# Fitting a minibinder to a protein adenylyltransferase

How can a small helical protein cover a surface that is part oily and part charged? Hydrophobic side chains gain from burial, while charged ones pay for losing water, and this site on a protein adenylyltransferase has both. Every structure and outcome here reflects a computational prediction of the interface, not a laboratory measurement.

Target sequence: MKTLHEILKILEIHKQELKERFGVLKIGVFGSIARGEETGKSDIDIYVEIDLEKMSFSKYLELIDYLENLLGRKVDLLTRDSVETIRIPYIKEEIKGSIVYV

Starting binder, 76 residues: DKEEEKIQKDLLLLYTSVLIEIHVIADDLGIPLSAKRKAYSKVVAIFVSASEKRIGVNENILNKIRAVIKELKAAQ

In silico complex, binder last:
Amino acid sequence: MKTLHEILKILEIHKQELKERFGVLKIGVFGSIARGEETGKSDIDIYVEIDLEKMSFSKYLELIDYLENLLGRKVDLLTRDSVETIRIPYIKEEIKGSIVYV
Amino acid sequence: DKEEEKIQKDLLLLYTSVLIEIHVIADDLGIPLSAKRKAYSKVVAIFVSASEKRIGVNENILNKIRAVIKELKAAQ
């Protein structure tokens, strides 16, 4: 099982490819792993800010597969745009406040 | 062409909002990981089909998504 620190290091090493290939402008970890509350069975919660001009549905699926292969674990990938659609303010703010950026 | 670009963009935006909805529901209700993954798998299949067939967001797609969400909530 990879720790928060190990996940952040892996993402940092690949940050240029994430930007060039997928238009990822910012990337971070949130949720239980970021808060030190992980159970070892949870998916890795990843937050991204993406240049939507470079993104397509098929490319988004590729990004998820890329991250899962890179981290060796299933990824729950959320975008800035999708987080802003959350209607319950305390849930939105909890997610935004827990992000540990690379 | 611009009409297809709009269809694909609308599908992408709806897809990502559905993923956040599943995430929030599963976390809030303590849904088993297997049920969460099953919901993601069903949703991706819906959107892949719509994207390949160039079918824009419509009530049939929304009804399929609602069924996935209902099943997810029932798994708590």
């Amino acid at each position: 099982m990879k720790t928060l620190h190990e996940i952040l290091k892996i993402l940092e090493i690949h940050k240029q490819e994430l930007k060039e290939r997928f238009g990822v402008l910012k990337i971070g970890v949130f949720g239980s792993i970021a808060r030190g509350e992980e159970t070892g069975k949870s998916d890795i919660d990843i937050y991204v800010e993406i240049d939507l001009e470079k993104m397509s549905f098929s490319k988004y699926l590729e990004l998820i597969d890329y991250l899962e292969n890179l981290l060796g674990r299933k990824v729950d990938l959320l975008t800035r745009d999708s987080v802003e659609t959350i209607r319950i303010p305390y849930i939105k703010e909890e997610i935004k406040g827990s992000i540990v950026y690379v | 062409d611009k009409e297809e670009e709009k269809i694909q963009k609308d599908l992408l935006l709806l897809y990502t909002s559905v993923l956040i909805e599943i995430h929030v529901i599963a976390d809030d209700l303590g849904i088993p990981l297997s049920a969460k993954r099953k919901a993601y798998s069903k949703v991706v299949a819906i959107f892949v089909s719509a994207s390949e067939k160039r079918i824009g967001v419509n009530e049939n797609i929304l009804n399929k998504i609602r069924a996935v969400i209902k099943e997810l909530k029932a798994a708590q």

The binder meets the target with two helices. Each variant is made from the current lead and compared with it, beginning with this design.

## The contact faces of the two helices

What happens with Tyr15Ile, in the binder's first helix? The replacement is expected to hurt. Tyr15 rests against the target's Phe57, Tyr60 and Leu61, and a shorter, branched side chain probably cannot span them. The variant cannot be placed reliably on the target, so its contacts are unknown.

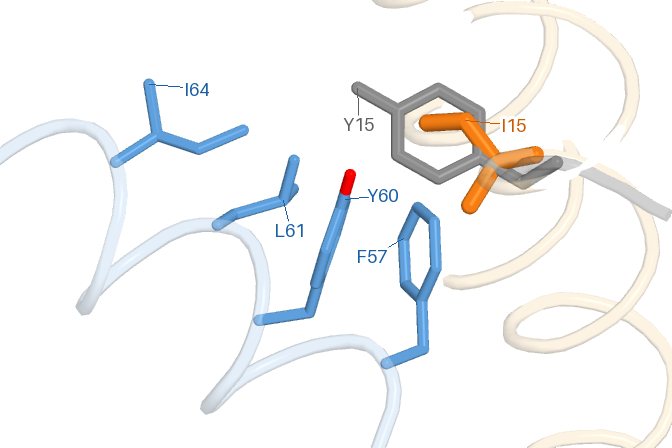
Tyr15Ile, with the old side chain gray, the new one orange, and target Phe57, Tyr60, Leu61 and Ile64 blue. Dashes in these pictures mark polar contacts in a single prediction; only those that persist from model to model count as bonds in the text.

And Thr16Pro, next door? This too is expected to hurt. Thr16 touches target Tyr60, while the proline variant has no dependable modelled position. Proline lacks the backbone hydrogen that holds a helix together, which may be the cause.

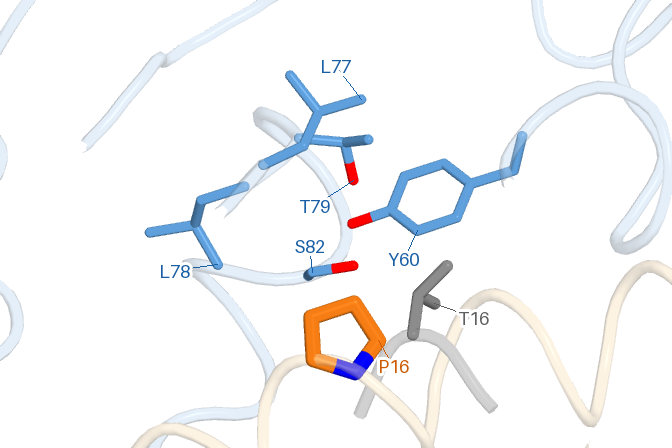
Thr16Pro near target Tyr60, Leu78, Thr79 and Ser82.

What if both helices change, through Ile20Tyr and Tyr40His? The pair is predicted to hurt. Binder Ile20 sits among the target's Leu78, Ser82, Val83 and Ile86, and binder Tyr40 hydrogen-bonds to target Asp76. A ring at position 20 might be crowded, but the new arrangement is uncertain and neither replacement can be blamed alone.

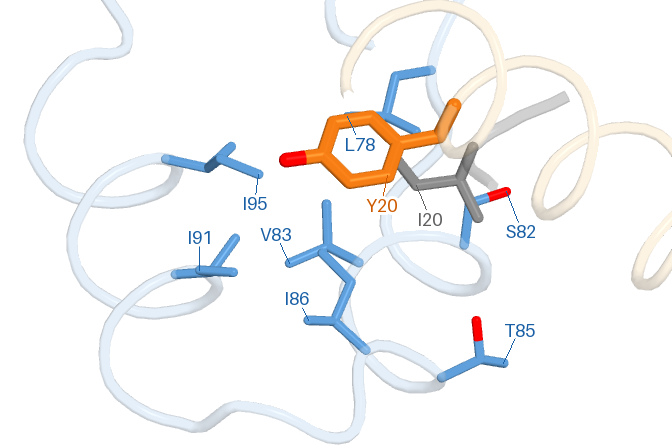
Ile20Tyr among target Leu78, Ser82, Val83 and Ile86.

How about Arg37Tyr with Phe47Ile, both in the second helix? Together they are expected to hurt. One removes the charge that pairs with target Asp43, the other a ring lying against target Phe57. Either loss could matter, and no trustworthy complex emerges to distinguish them.

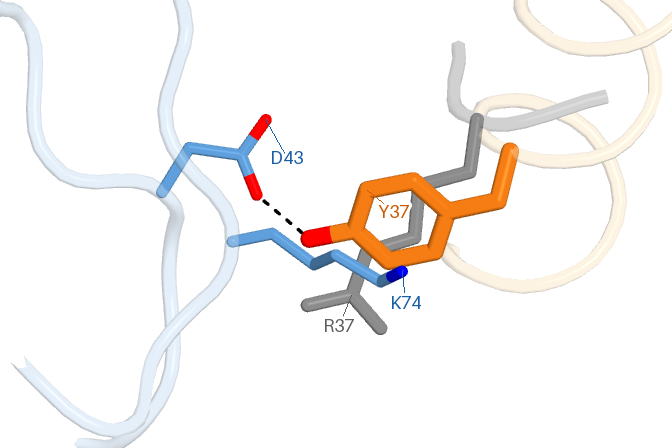
Arg37Tyr beside target Asp43 and Lys74.

What does Tyr40Arg do? It is expected to help greatly, and this variant becomes the current lead. Where tyrosine offers a hydrogen bond to target Asp76, arginine forms salt bridges with both Asp76 and Asp43. Its long, positive side chain appears well suited to these neighboring acids.

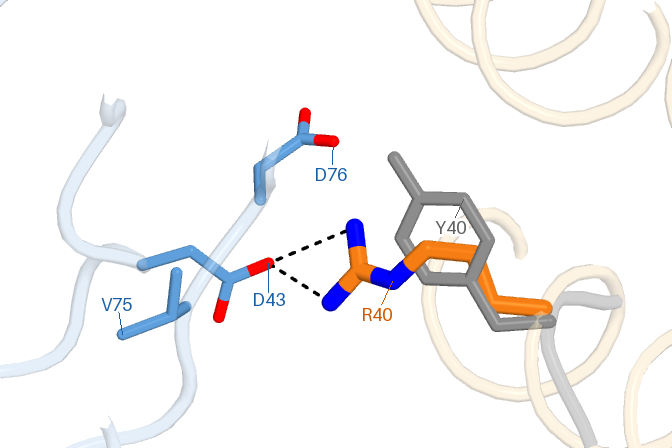
Tyr40Arg beside target Asp43, Val75 and Asp76.

## Along the first helix

How does Lys9Leu fare? The prediction is that it hurts. In the current lead, Lys9 hydrogen-bonds to the target backbone at Leu52 and Met55. Leucine's side chain cannot make such bonds and finds no lasting contact, though that alone need not explain the outcome.

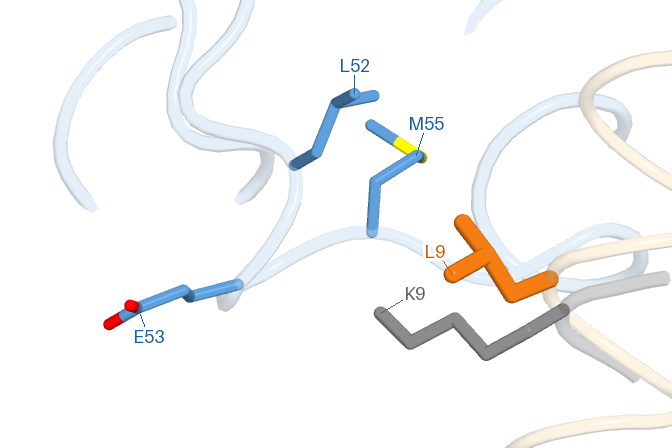
Lys9Leu near target Leu52, Glu53 and Met55.

What about His23Val, farther along? It is expected to hurt badly. Histidine lies against the target's Phe30 and Leu78 and hydrogen-bonds to Asp76, whereas valine only touches Asp76. The cost could come from the missing bond or from the lost hydrophobic contact.

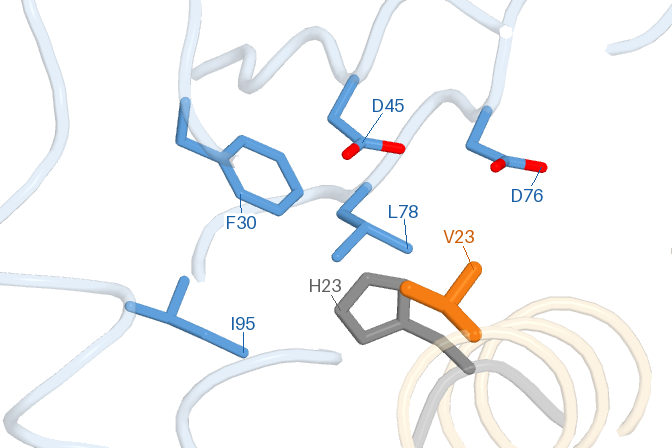
His23Val with target Phe30, Asp76 and Leu78.

What follows from Leu11Met with Leu19Asp? The pair is expected to make little difference, and is not kept. Both leucines only graze the target. Methionine now settles against target Phe57, while aspartate brings a negative charge close to target Asp76. These effects may cancel, or both may be small.

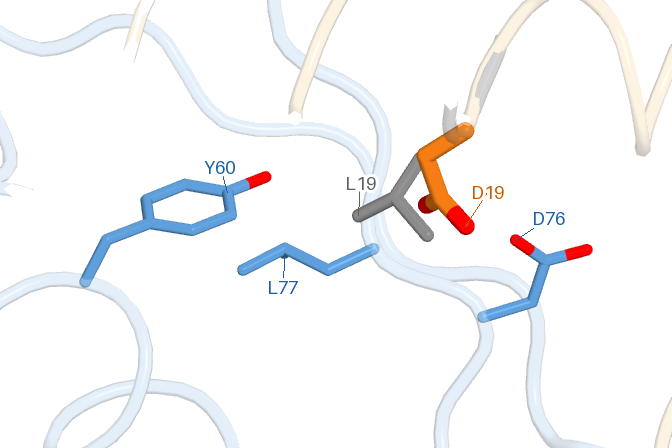
Leu19Asp near target Tyr60, Asp76 and Leu77.

And Asp27Trp? This replacement is expected to help, and it joins the current lead. Aspartate sits near target Glu94, acid against acid, whereas tryptophan lies across the target's Ile91, Glu94 and Ile95. The benefit could reflect new packing, relief from repulsion, or both.

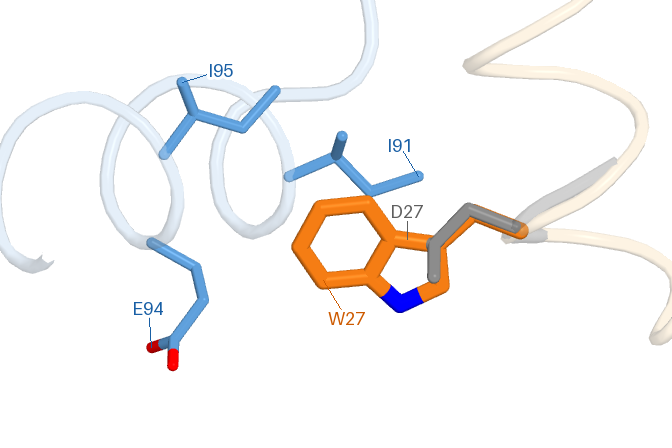
Asp27Trp beside target Ile91, Glu94 and Ile95.

## Across the middle of the interface

What comes of combining Leu12Lys and Arg40Leu? They are expected to hurt severely. Binder Leu12 nestles among the target's Met55, Ser56, Phe57 and Tyr60; lysine instead touches Glu53 and Phe57 and bonds to the Met55 backbone. Leucine at binder position 40 meets target Tyr60 but loses the salt bridges, and the whole binder shifts. Charge in an oily patch and its removal beside the acids are both plausible causes.

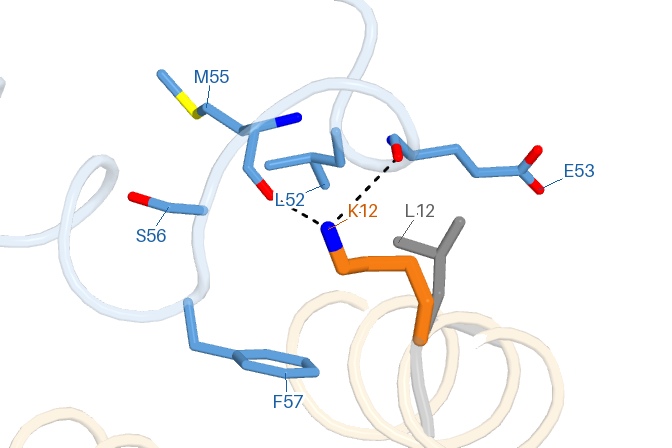
Leu12Lys near target Glu53, Met55 and Phe57, with the old binder laid onto the new pose.

How does the binder respond to Ile20Pro? The replacement is predicted to hurt a great deal. Proline still meets the target's Leu78 and Ser82 but no longer reaches Val83 or Ile86, and binder Val44 and Val48 lose contacts too. A distorted helix may compound the shorter reach.

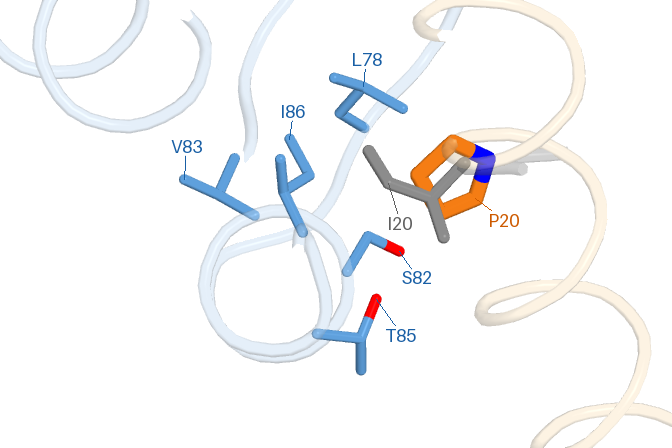
Ile20Pro among target Leu78, Ser82, Val83 and Ile86.

What about Ile20Thr, together with Phe47Leu? This combination is expected to help, and both replacements carry forward. Threonine gives up target Leu78 and Val83, keeps Ile86 and adds a hydrogen bond to Ser82. Leucine maintains the contact with target Phe57, while binder Tyr15 now reaches target Ile64. Pairing threonine with a serine makes chemical sense, but the credit cannot be divided.

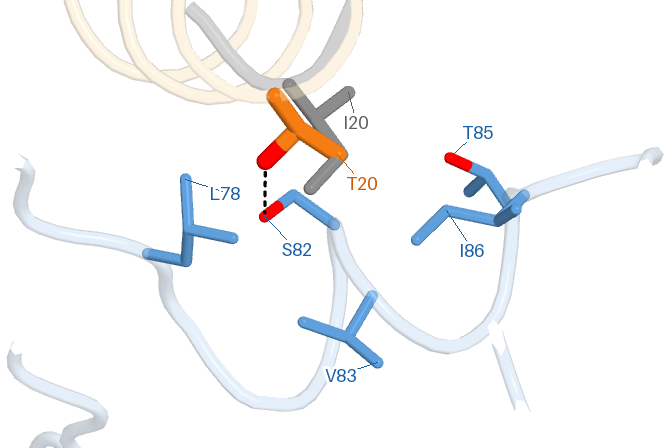
Ile20Thr among target Leu78, Ser82, Val83 and Ile86.

## Around the target's Phe57 and Phe30

Does Ser51Ala change anything? It is expected neither to help nor to hurt, so serine stays. Both side chains touch target Phe57, which suggests that the hydroxyl contributes little.

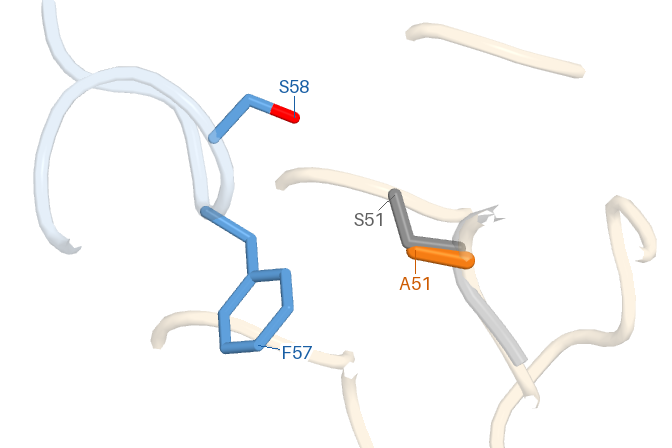
Ser51Ala beside target Phe57 and Ser58.

What of Gln8Val? This one is expected to hurt. In the current lead, glutamine touches target Ser56 and hydrogen-bonds to the Phe57 and Ser58 backbone and the Ser58 side chain. Valine retains only the Ser56 contact, so the loss probably lies in those polar bonds.

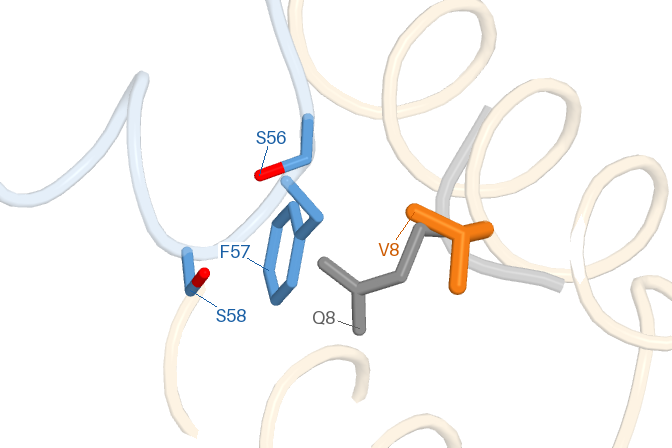
Gln8Val beside target Ser56, Phe57 and Ser58.

Where does His23Phe leave the design? It is predicted to be about neutral, and histidine remains. Phenylalanine loses the hydrogen bond to target Asp76, but still covers Phe30, Asp76 and Leu78 and adds Asp45 and Ile95. Set beside the valine result, this suggests that a ring filling the space can do without the bond.

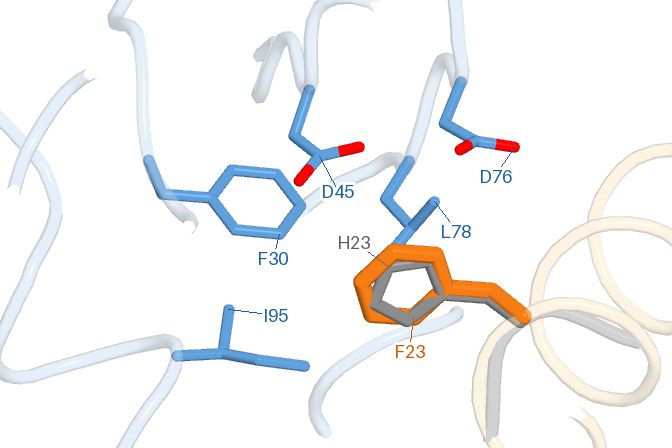
His23Phe among target Phe30, Asp45, Asp76, Leu78 and Ile95.

And His23Asn with Leu47Tyr? The pair is expected to hurt sharply. Asparagine keeps the hydrogen bond to target Asp76 but loses Phe30 and Leu78. Tyrosine still touches target Phe57, while binder Gln8 loses its bonds to the target backbone. This fits a preference for a ring at position 23, although the tyrosine may share the blame.

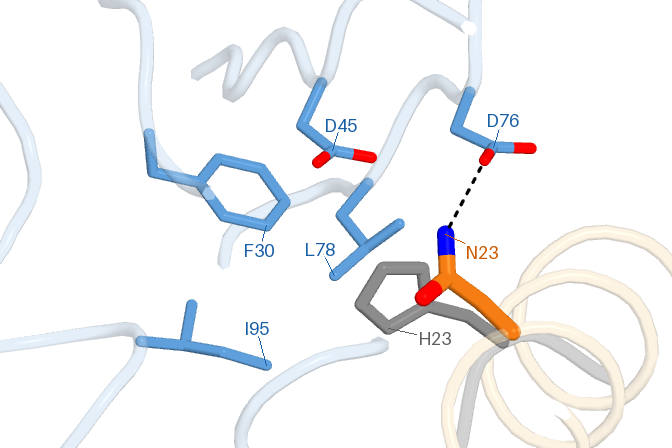
His23Asn with target Phe30, Asp76 and Leu78.

## The edges of the site

What does Lys9Asp bring? No appreciable change is expected, and lysine is retained. Aspartate loses the backbone bonds to target Leu52 and Met55 and merely brushes Met55. Leucine loses the same bonds in an earlier lead and fares worse, so these contacts do not explain the difference.

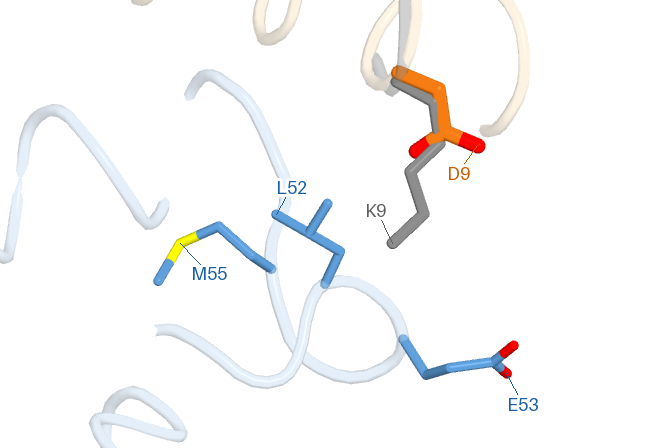
Lys9Asp near target Leu52, Glu53 and Met55.

How does Trp27Ala compare? It is expected to do about as well as the current lead, which keeps its tryptophan. Alanine scarcely reaches target Ile91 and leaves Glu94 and Ile95 behind. Since the packing seems dispensable, the benefit of Asp27Trp probably comes mostly from removing the acid near target Glu94.

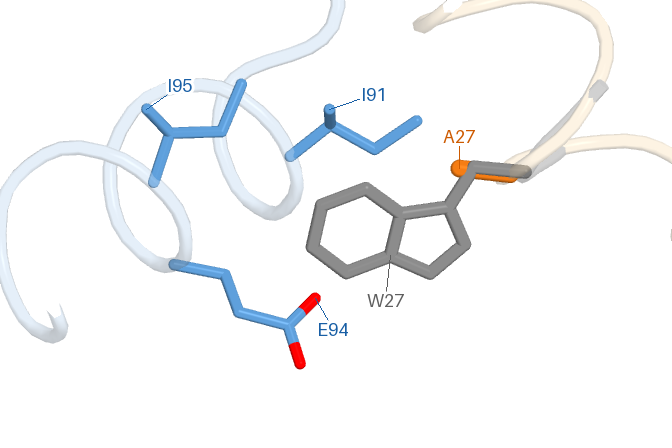
Trp27Ala beside target Ile91, Glu94 and Ile95.

## The whole interface

The best design overall carries Ile20Thr, Asp27Trp, Tyr40Arg and Phe47Leu. It is predicted to be far better than the start, with a confidently modelled interface.

Final sequence: DKEEEKIQKDLLLLYTSVLTEIHVIAWDLGIPLSAKRKARSKVVAILVSASEKRIGVNENILNKIRAVIKELKAAQ

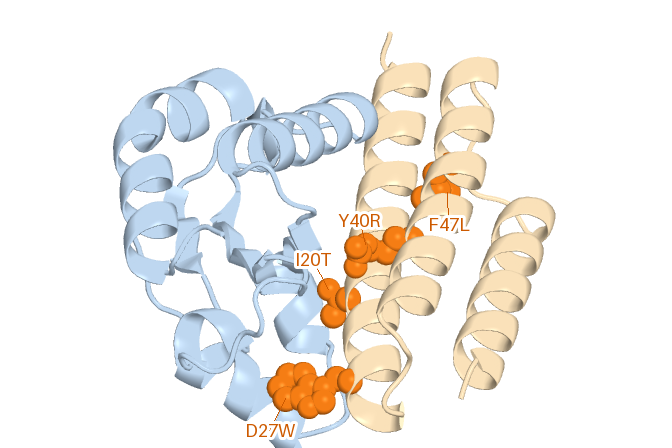
The final complex, with the target pale blue, the binder pale orange, and side chains that differ from the start as orange spheres.

What, then, does this target want from a binder? The predictions favor arginine at binder position 40, facing target Asp43 and Asp76, and a ring at 23 against target Phe30 and Leu78. Around target Phe57 they favor keeping the binder's large aromatic Tyr15, hydrogen-bonding Gln8 and, less certainly, hydrophobic Leu12. Threonine at 20 and leucine at 47 are supported only as a pair. Position 27 accepts a large or small uncharged side chain, and 51 takes serine or alanine.

The predictions argue against an acid at binder position 27, valine at 8 or 23, leucine at 9, and proline within the first helix at 16 or 20.